Biochemist: The target is a proprotein convertase P-domain-containing protein from Pseudonocardiaceae.

Target sequence: MFENLNNVTIPDAGAAVYSNVTVTGIAGNAPSTLKVGVDIKHTYSGDLVIDLVAPDGSTYRLKNSSGSSTPNVVTTYTVNASSEVANGTWRLKVQDVYSQDTGYVDAWRLTF

Starting antibody Fv: VH: QVQLVQSGAEVKKPGSSVKVSCKASGYTFTNDAISWVRQAPGQGLEYLGIIVPEIDLTNYNEKFKGRVTITADKSTSTAYMELSSLRSEDTAVYYCARNPKEDEDSYLFADVWGQGTMVTVSS VL: DVVMTQSPLSLPVTLGQPASISCRSSQSLLRPGGKNKLYWFQQRPGQSPRRLIYEVSNRASGVPDRFSGSGSGTDFTLKISRVEAEDVGVYYCMQELSSLATFGQGTKLEIK

Modelled complex:
Amino acid sequence: MFENLNNVTIPDAGAAVYSNVTVTGIAGNAPSTLKVGVDIKHTYSGDLVIDLVAPDGSTYRLKNSSGSSTPNVVTTYTVNASSEVANGTWRLKVQDVYSQDTGYVDAWRLTF
Amino acid sequence: QVQLVQSGAEVKKPGSSVKVSCKASGYTFTNDAISWVRQAPGQGLEYLGIIVPEIDLTNYNEKFKGRVTITADKSTSTAYMELSSLRSEDTAVYYCARNPKEDEDSYLFADVWGQGTMVTVSS
Amino acid sequence: DVVMTQSPLSLPVTLGQPASISCRSSQSLLRPGGKNKLYWFQQRPGQSPRRLIYEVSNRASGVPDRFSGSGSGTDFTLKISRVEAEDVGVYYCMQELSSLATFGQGTKLEIK
Repeated sequence: MFENLNNVTIPDAGAAVYSNVTVTGIAGNAPSTLKVGVDIKHTYSGDLVIDLVAPDGSTYRLKNSSGSSTPNVVTTYTVNASSEVANGTWRLKVQDVYSQDTGYVDAWRLTF
Repeated sequence: QVQLVQSGAEVKKPGSSVKVSCKASGYTFTNDAISWVRQAPGQGLEYLGIIVPEIDLTNYNEKFKGRVTITADKSTSTAYMELSSLRSEDTAVYYCARNPKEDEDSYLFADVWGQGTMVTVSS
Repeated sequence: DVVMTQSPLSLPVTLGQPASISCRSSQSLLRPGGKNKLYWFQQRPGQSPRRLIYEVSNRASGVPDRFSGSGSGTDFTLKISRVEAEDVGVYYCMQELSSLATFGQGTKLEIK
């Protein structure tokens, strides 16, 4: 399990933000069942678009924006990342695509 | 049974502050948000702001930024709204309301309201 | 800010007759997934507001089926098929495009 516990502020209707996780010691490619755990604090979760970015820059959409007014995103996504080399810098990309609400990435993690 | 019970009526002088409490029961306080709304006599509803008690994350109506502070005490399941630099036009009934965290796409605004707290600002 | 405009502001109705209240927003209330973030509240004399309708057309628990909501985008309607004495009060529409909601001016329903 590889994680980043540092907070990253999500600007209201601003540019996307990134949080990095460096993966070492994993032979070969990521699994078809790569687990991406996120803990994001936010006043309106439907504002958020979330991607996983592999070391080679490939993107995997985890969450689209929606009509949900629920605070926070606290969940684990499963991603087929079997085409990606496991070792390297992975990034969680989060963007608030609507105005008036704010939040931050609290933590996220990869489990191979 | 979900219930929000607010503190009693207040009479305040201009320039002072008021702090209204909202004690929640019948649900897990940190699961849901608390909104604050006011209503001047004979007038409509005006939104003040919201708190997510789990993390003390707040959002405020721009009109009241700098004068309103919304807080929560998780140990007593109580939300608070404080309004400073009171003026006569702040005379209103102040309500708290629960925004429940329901199913994934079934989030509902203000399903339960407190009884209201009358705040009168007069010299 | 999203401005919510109701009409009429005063609505005298004969018992047993239908009533209709219009609500217009200054911008679309439609979010991804087809959700329009429009609510209706009822406030009886001397009482706290009560949620009637959420997300345009869904009746809250305990709300009689004589209340119905419709509309999309910027134009919304609350209908009462047969007005009863207990329906006296003020009706508000409200938008929730963000955690910072705004209300219409209110429509006072009275029995004439």

Structural biologist: All structures and binding effects here are computed, and would need experiments to confirm them.

Biochemist: Numbering each chain sequentially, the first round changes VH Tyr107, which touches target Thr70, to Gly, and VL Arg31 to Tyr. That arginine forms a salt bridge with target Asp47 and hydrogen-bonds to the backbones of target Gly46 and Ser66. Is binding predicted to be less or more avid than in our reference, the starting design?

Structural biologist: Less avid. No reliable pose emerges. Tyrosine cannot form that salt bridge and glycine has no side chain to pack, so either could be responsible.

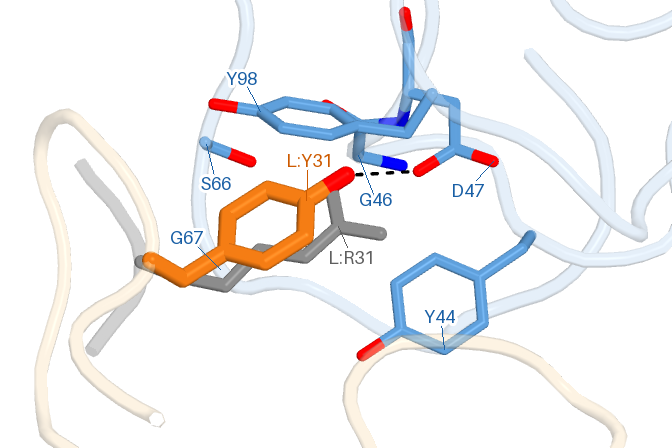
VL Arg31 (gray) to Tyr (orange), with target residues in blue, including Tyr44, Asp47 and Ser66. Dashes in these pictures mark polar contacts in a single prediction; only those that persist from model to model count as bonds in the text.

Biochemist: VH Lys101 and Tyr107 both lie against target Thr70. Would you expect Lys101 to Tyr with Tyr107 to Phe to destabilise the complex?

Structural biologist: No, it is likely stabilised, and this becomes the reference. VH Tyr101 keeps the contact, while VH Phe107 spans target Ser69, Thr70 and Pro71. Less polar side chains may suit this loop's exposed carbon atoms.

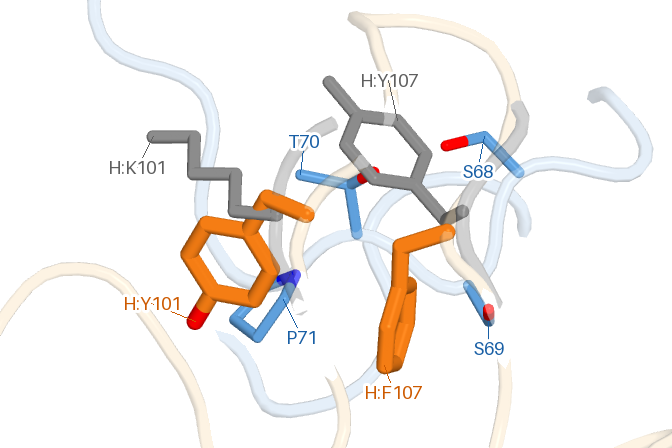
VH Lys101 to Tyr and Tyr107 to Phe, beside target Ser69, Thr70 and Pro71.

Biochemist: VH Leu57 rests on target Lys41, His42 and Thr43. Does Leu57 to Lys, with VH Phe107 back to Tyr, improve predicted affinity?

Structural biologist: No, it is far poorer. The binder cannot be placed with confidence, so repulsion between the new lysine and target Lys41 is only a guess.

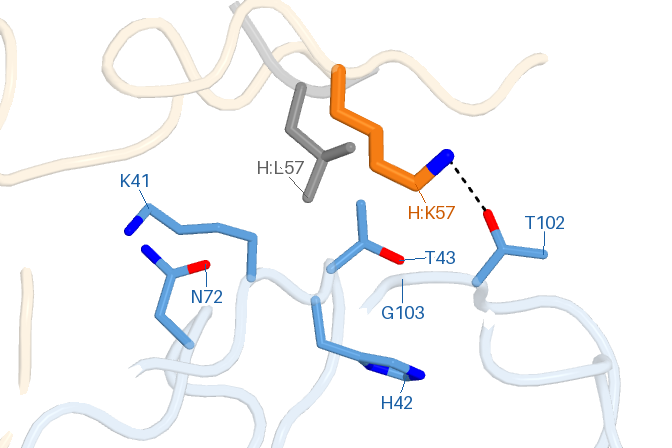
VH Leu57 to Lys, near target Lys41, His42 and Thr43.

Biochemist: VH Val52 touches target Pro71, while VH Pro100 has no stable contact. If we change Val52 to Phe and Pro100 to Lys, do we lose affinity?

Structural biologist: No, we gain a large amount of predicted affinity, and both changes stay. VH Phe52 reaches target Thr43 as well as Pro71, perhaps filling space valine leaves empty. VH Asn59 trades a hydrogen bond to target Gln100 for one to Thr43, and VH Ile55 meets target Asn72. VH Lys100 makes no lasting contact but could reshape its loop.

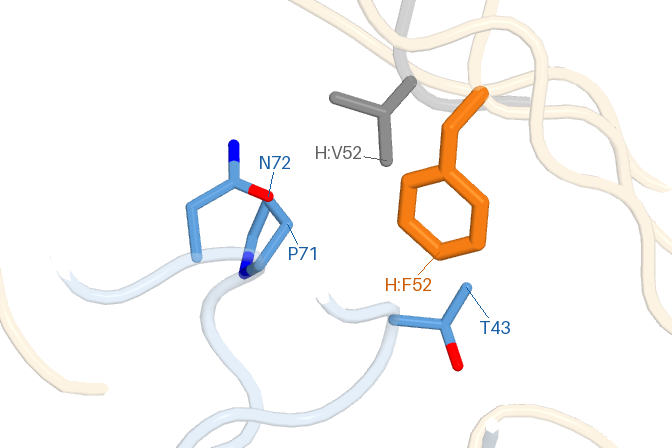
VH Val52 to Phe, with target Thr43, Pro71 and Asn72.

Biochemist: Take VH Phe52 to Tyr, plus VL Lys37 to Leu, where the lysine hydrogen-bonds to the backbone of target Gly67. Does this variant bind less or more avidly than the reference?

Structural biologist: Far less avidly, by prediction. VH Tyr52 keeps its packing and adds a hydrogen bond to the target Thr43 backbone, but VL Leu37 only grazes target Tyr44 and Gly67. Losing the lysine's bond is a plausible cost.

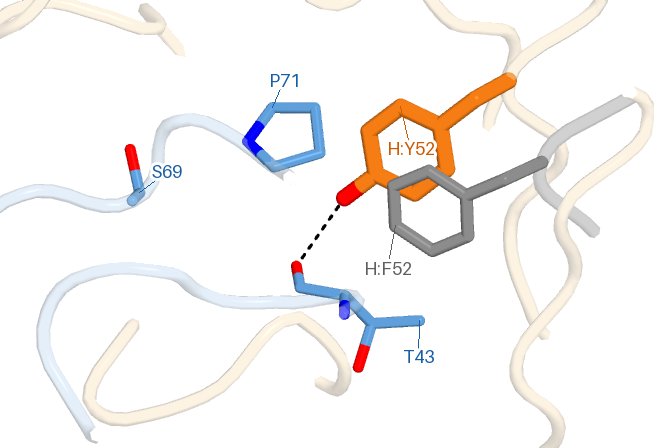
VH Phe52 to Tyr, beside target Thr43, Ser69 and Pro71.

Biochemist: Neither VH Thr30 nor VH Phe109 consistently touches the target. Would Thr30 to Asp with Phe109 to Arg destabilise the complex?

Structural biologist: No, it is likely stabilised, giving a new reference. VH Asp30 makes no steady contact, and VH Arg109 just brushes target Tyr44 and Ser69. The benefit may be indirect: the backbones of VH Glu104 and Ser106 now hydrogen-bond to target Thr70, while VH Asp105 gives up bonds to target Ser68 and Ser69.

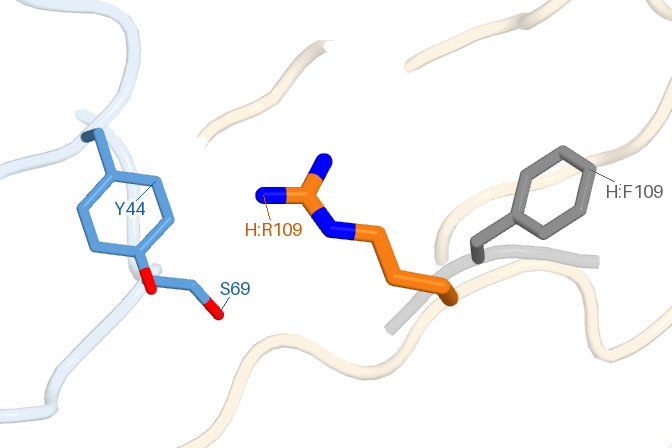
VH Phe109 to Arg, near target Tyr44 and Ser69.

Biochemist: VH Asp103 skims target Thr70, and VH Asp105 skims target Ser68 and Thr70. Does Asp103 to Leu with Asp105 to Glu give better affinity?

Structural biologist: No, poorer predicted affinity. VH Leu103 has no lasting contact, VH Glu105 hardly reaches target Thr70, and both backbone bonds to that threonine disappear. The aspartates may help maintain the loop's shape.

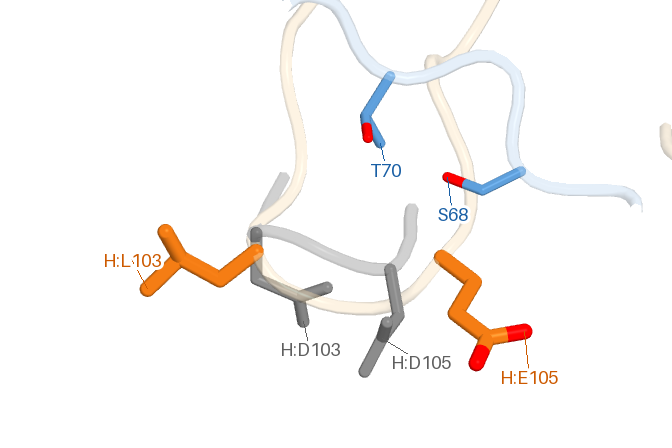
VH Asp103 to Leu and Asp105 to Glu, with target Ser68 and Thr70.

Biochemist: VH Phe107 covers target Ser69 through Pro71, its backbone bonding to Ser69, and VL Leu97 grazes target Tyr44. If we change Phe107 to Tyr and Leu97 to Trp, do we lose affinity?

Structural biologist: Yes, computed affinity falls sharply. VL Trp97 meets target Tyr98 and bonds through its backbone to target Tyr44, but VH Tyr107 retains only packing against target Ser69. The added hydroxyl may displace the ring, though tryptophan's bulk could also hurt.

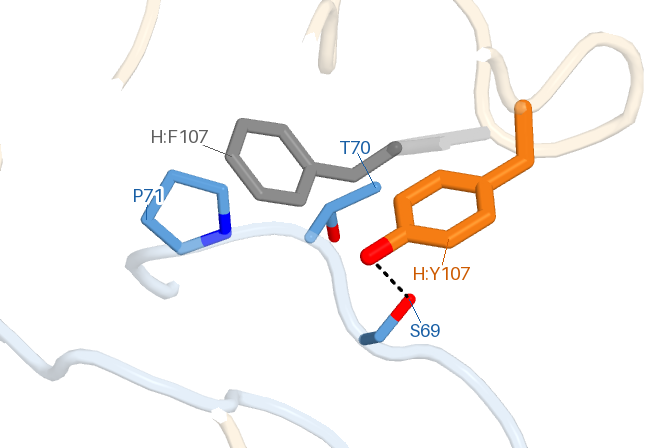
VH Phe107 to Tyr, beside target Ser69, Thr70 and Pro71.

Biochemist: VL Pro32 sits against target Ser65 and Ser66 and shares a backbone hydrogen bond with Gly67. VL Ser99 hydrogen-bonds to target Asp101. With Pro32 to Leu and Ser99 to Tyr, is binding less or more avid?

Structural biologist: Much less avid in the prediction, with no dependable pose to explain it. Proline's rigidity and serine's small polar side chain could both matter.

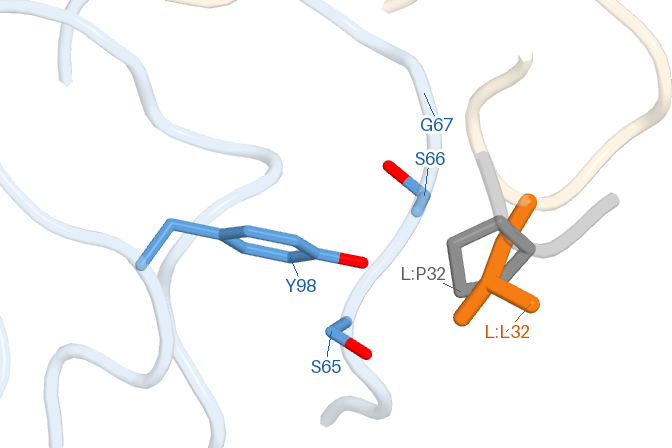
VL Pro32 to Leu, near target Ser65, Ser66 and Gly67.

Biochemist: Would you expect VH Asp105 to His, at the edge of target Ser68 and Thr70, and VL Lys37 to Leu, at the bond to target Gly67, to destabilise the complex?

Structural biologist: Yes, it is likely destabilised. VH His105 only brushes target Thr70, which loses its contacts with VH Tyr101 and Ser106. VL Leu37 again cannot supply the hydrogen bond, suggesting that a donor belongs there.

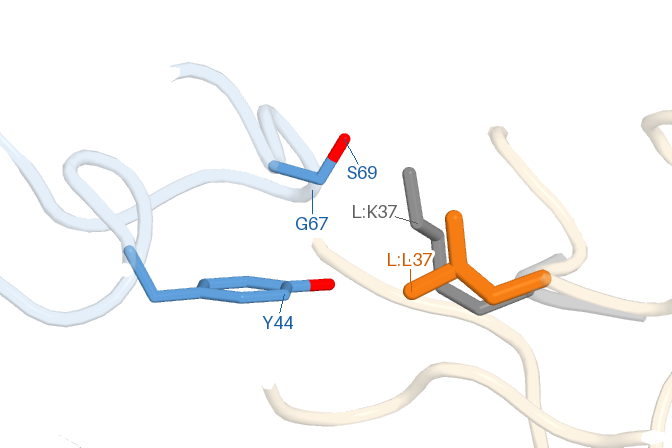
VL Lys37 to Leu, with target Tyr44, Gly67 and Ser69.

Biochemist: VH Ile55 lies against target Lys41 and Asn72. Does Ile55 to Phe, with VH Phe107 to Arg over target Ser69 through Pro71, give better affinity?

Structural biologist: No, far poorer modelled affinity. VH Phe55 keeps the same partners, but VH Arg107 holds none, and VH Asn59 loses its bonds to target Thr43 and Thr102. A flexible, charged side chain probably substitutes badly for the ring.

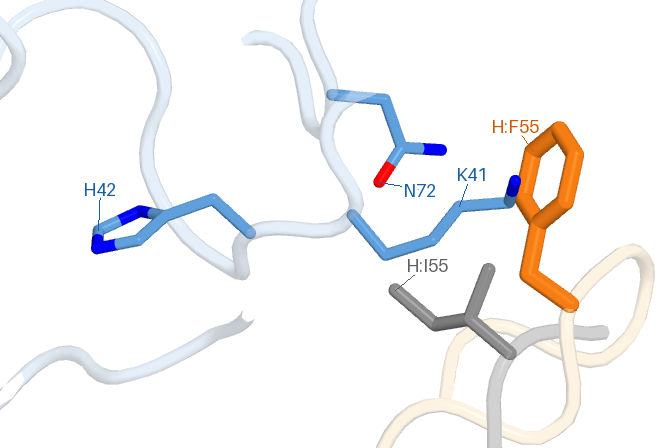
VH Ile55 to Phe, beside target Lys41, His42 and Asn72.

Biochemist: If we change VH Phe107 to Tyr on that same patch, and VH Arg109 to Glu where it brushes target Tyr44 and Ser69, do we lose affinity?

Structural biologist: Yes, predicted affinity falls. VH Tyr107 again touches only target Ser69, VH Glu109 has no stable contact, and VH Ser106 loses its bond to target Thr70. Reduced packing may explain it, as might another negative charge in an acidic binder loop.

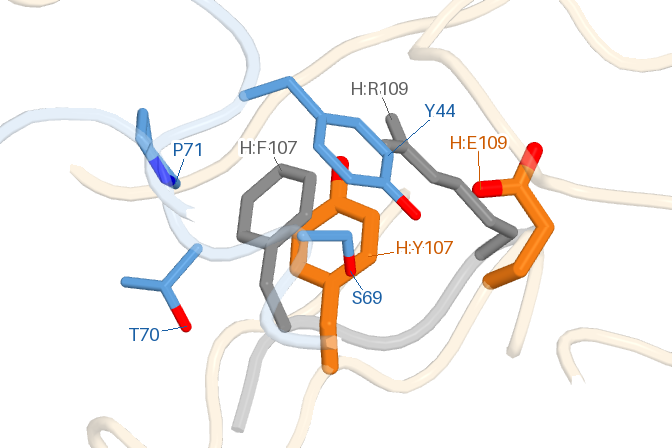
VH Phe107 to Tyr and Arg109 to Glu, with target Tyr44, Ser69, Thr70 and Pro71.

Biochemist: Consider VH Ile55 to Tyr, against target Lys41 and Asn72, with VH Phe107 to Ser, over target Ser69 through Pro71. Does that bind less or more avidly?

Structural biologist: Less avidly, as modelled. VH Tyr55 keeps both neighbours, but VH Ser107 scarcely reaches target Ser69. Serine is probably too small to cover the patch.

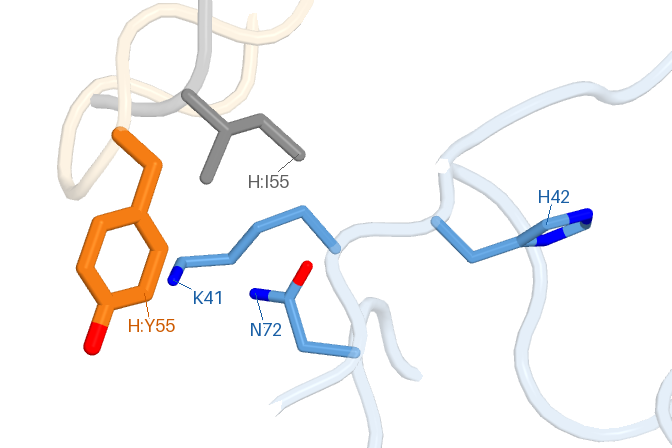
VH Ile55 to Tyr, near target Lys41, His42 and Asn72.

Biochemist: VL Lys35 leans on target Gly67. Would Lys35 to Ile, with VH Phe107 to Tyr at the patch around target Thr70, destabilise the complex?

Structural biologist: Yes, it is likely destabilised. VL Ile35 only grazes target Gly67, and VH Tyr107 has no consistent contact. Lost packing at either site could account for it.

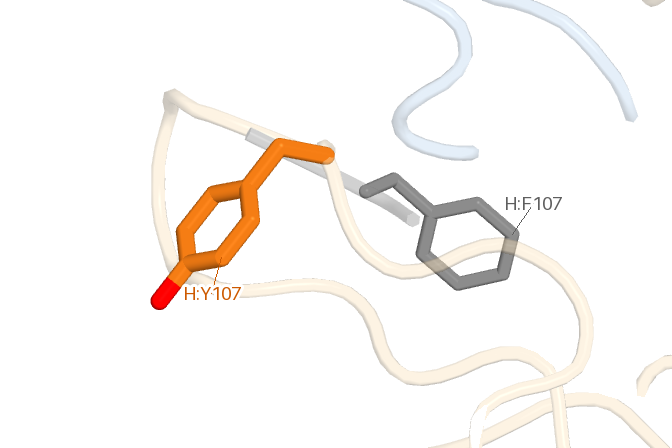
VH Phe107 to Tyr, with the old binder overlaid on the new pose.

Biochemist: Which design is best overall?

Structural biologist: The one from round six, predicted to bind far better than the start. It carries VH Thr30 to Asp, Val52 to Phe, Pro100 to Lys, Lys101 to Tyr, Tyr107 to Phe and Phe109 to Arg, with VL unchanged.

Final sequence: VH: QVQLVQSGAEVKKPGSSVKVSCKASGYTFDNDAISWVRQAPGQGLEYLGIIFPEIDLTNYNEKFKGRVTITADKSTSTAYMELSSLRSEDTAVYYCARNKYEDEDSFLRADVWGQGTMVTVSS VL: DVVMTQSPLSLPVTLGQPASISCRSSQSLLRPGGKNKLYWFQQRPGQSPRRLIYEVSNRASGVPDRFSGSGSGTDFTLKISRVEAEDVGVYYCMQELSSLATFGQGTKLEIK

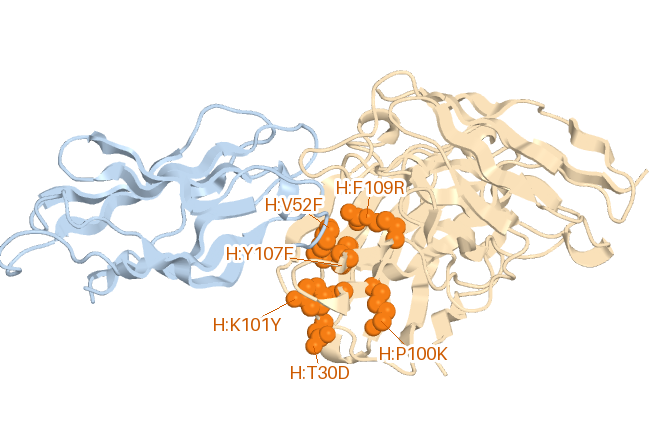
The final complex, with the target pale blue, the binder pale orange and changed side chains as orange spheres.

Biochemist: What does this target want from a binder?

Structural biologist: The changes come in pairs, so individual roles are inferred. The predictions favor aromatic rings around target Thr70 and Pro71, supplied by VH Phe52, Tyr101 and Phe107, and a VH loop whose backbone bonds to that threonine. Alongside, nonpolar VH Ile55 and Leu57 provide packing, and VH Asn59 hydrogen-bonds to target Thr43, Asp101 and Thr102.

In VL, they favor positively charged Arg31 facing target Asp47, rigid Pro32 and the donor Lys37 at target Gly67, and small, polar Ser99 at target Asp101. They argue against swapping these for bulky or nonpolar alternatives, putting lysine at VH 57, or disturbing VH Asp103 and Asp105. At VH 107 they favor phenylalanine: every variant replacing it, even with tyrosine, is predicted to bind more weakly.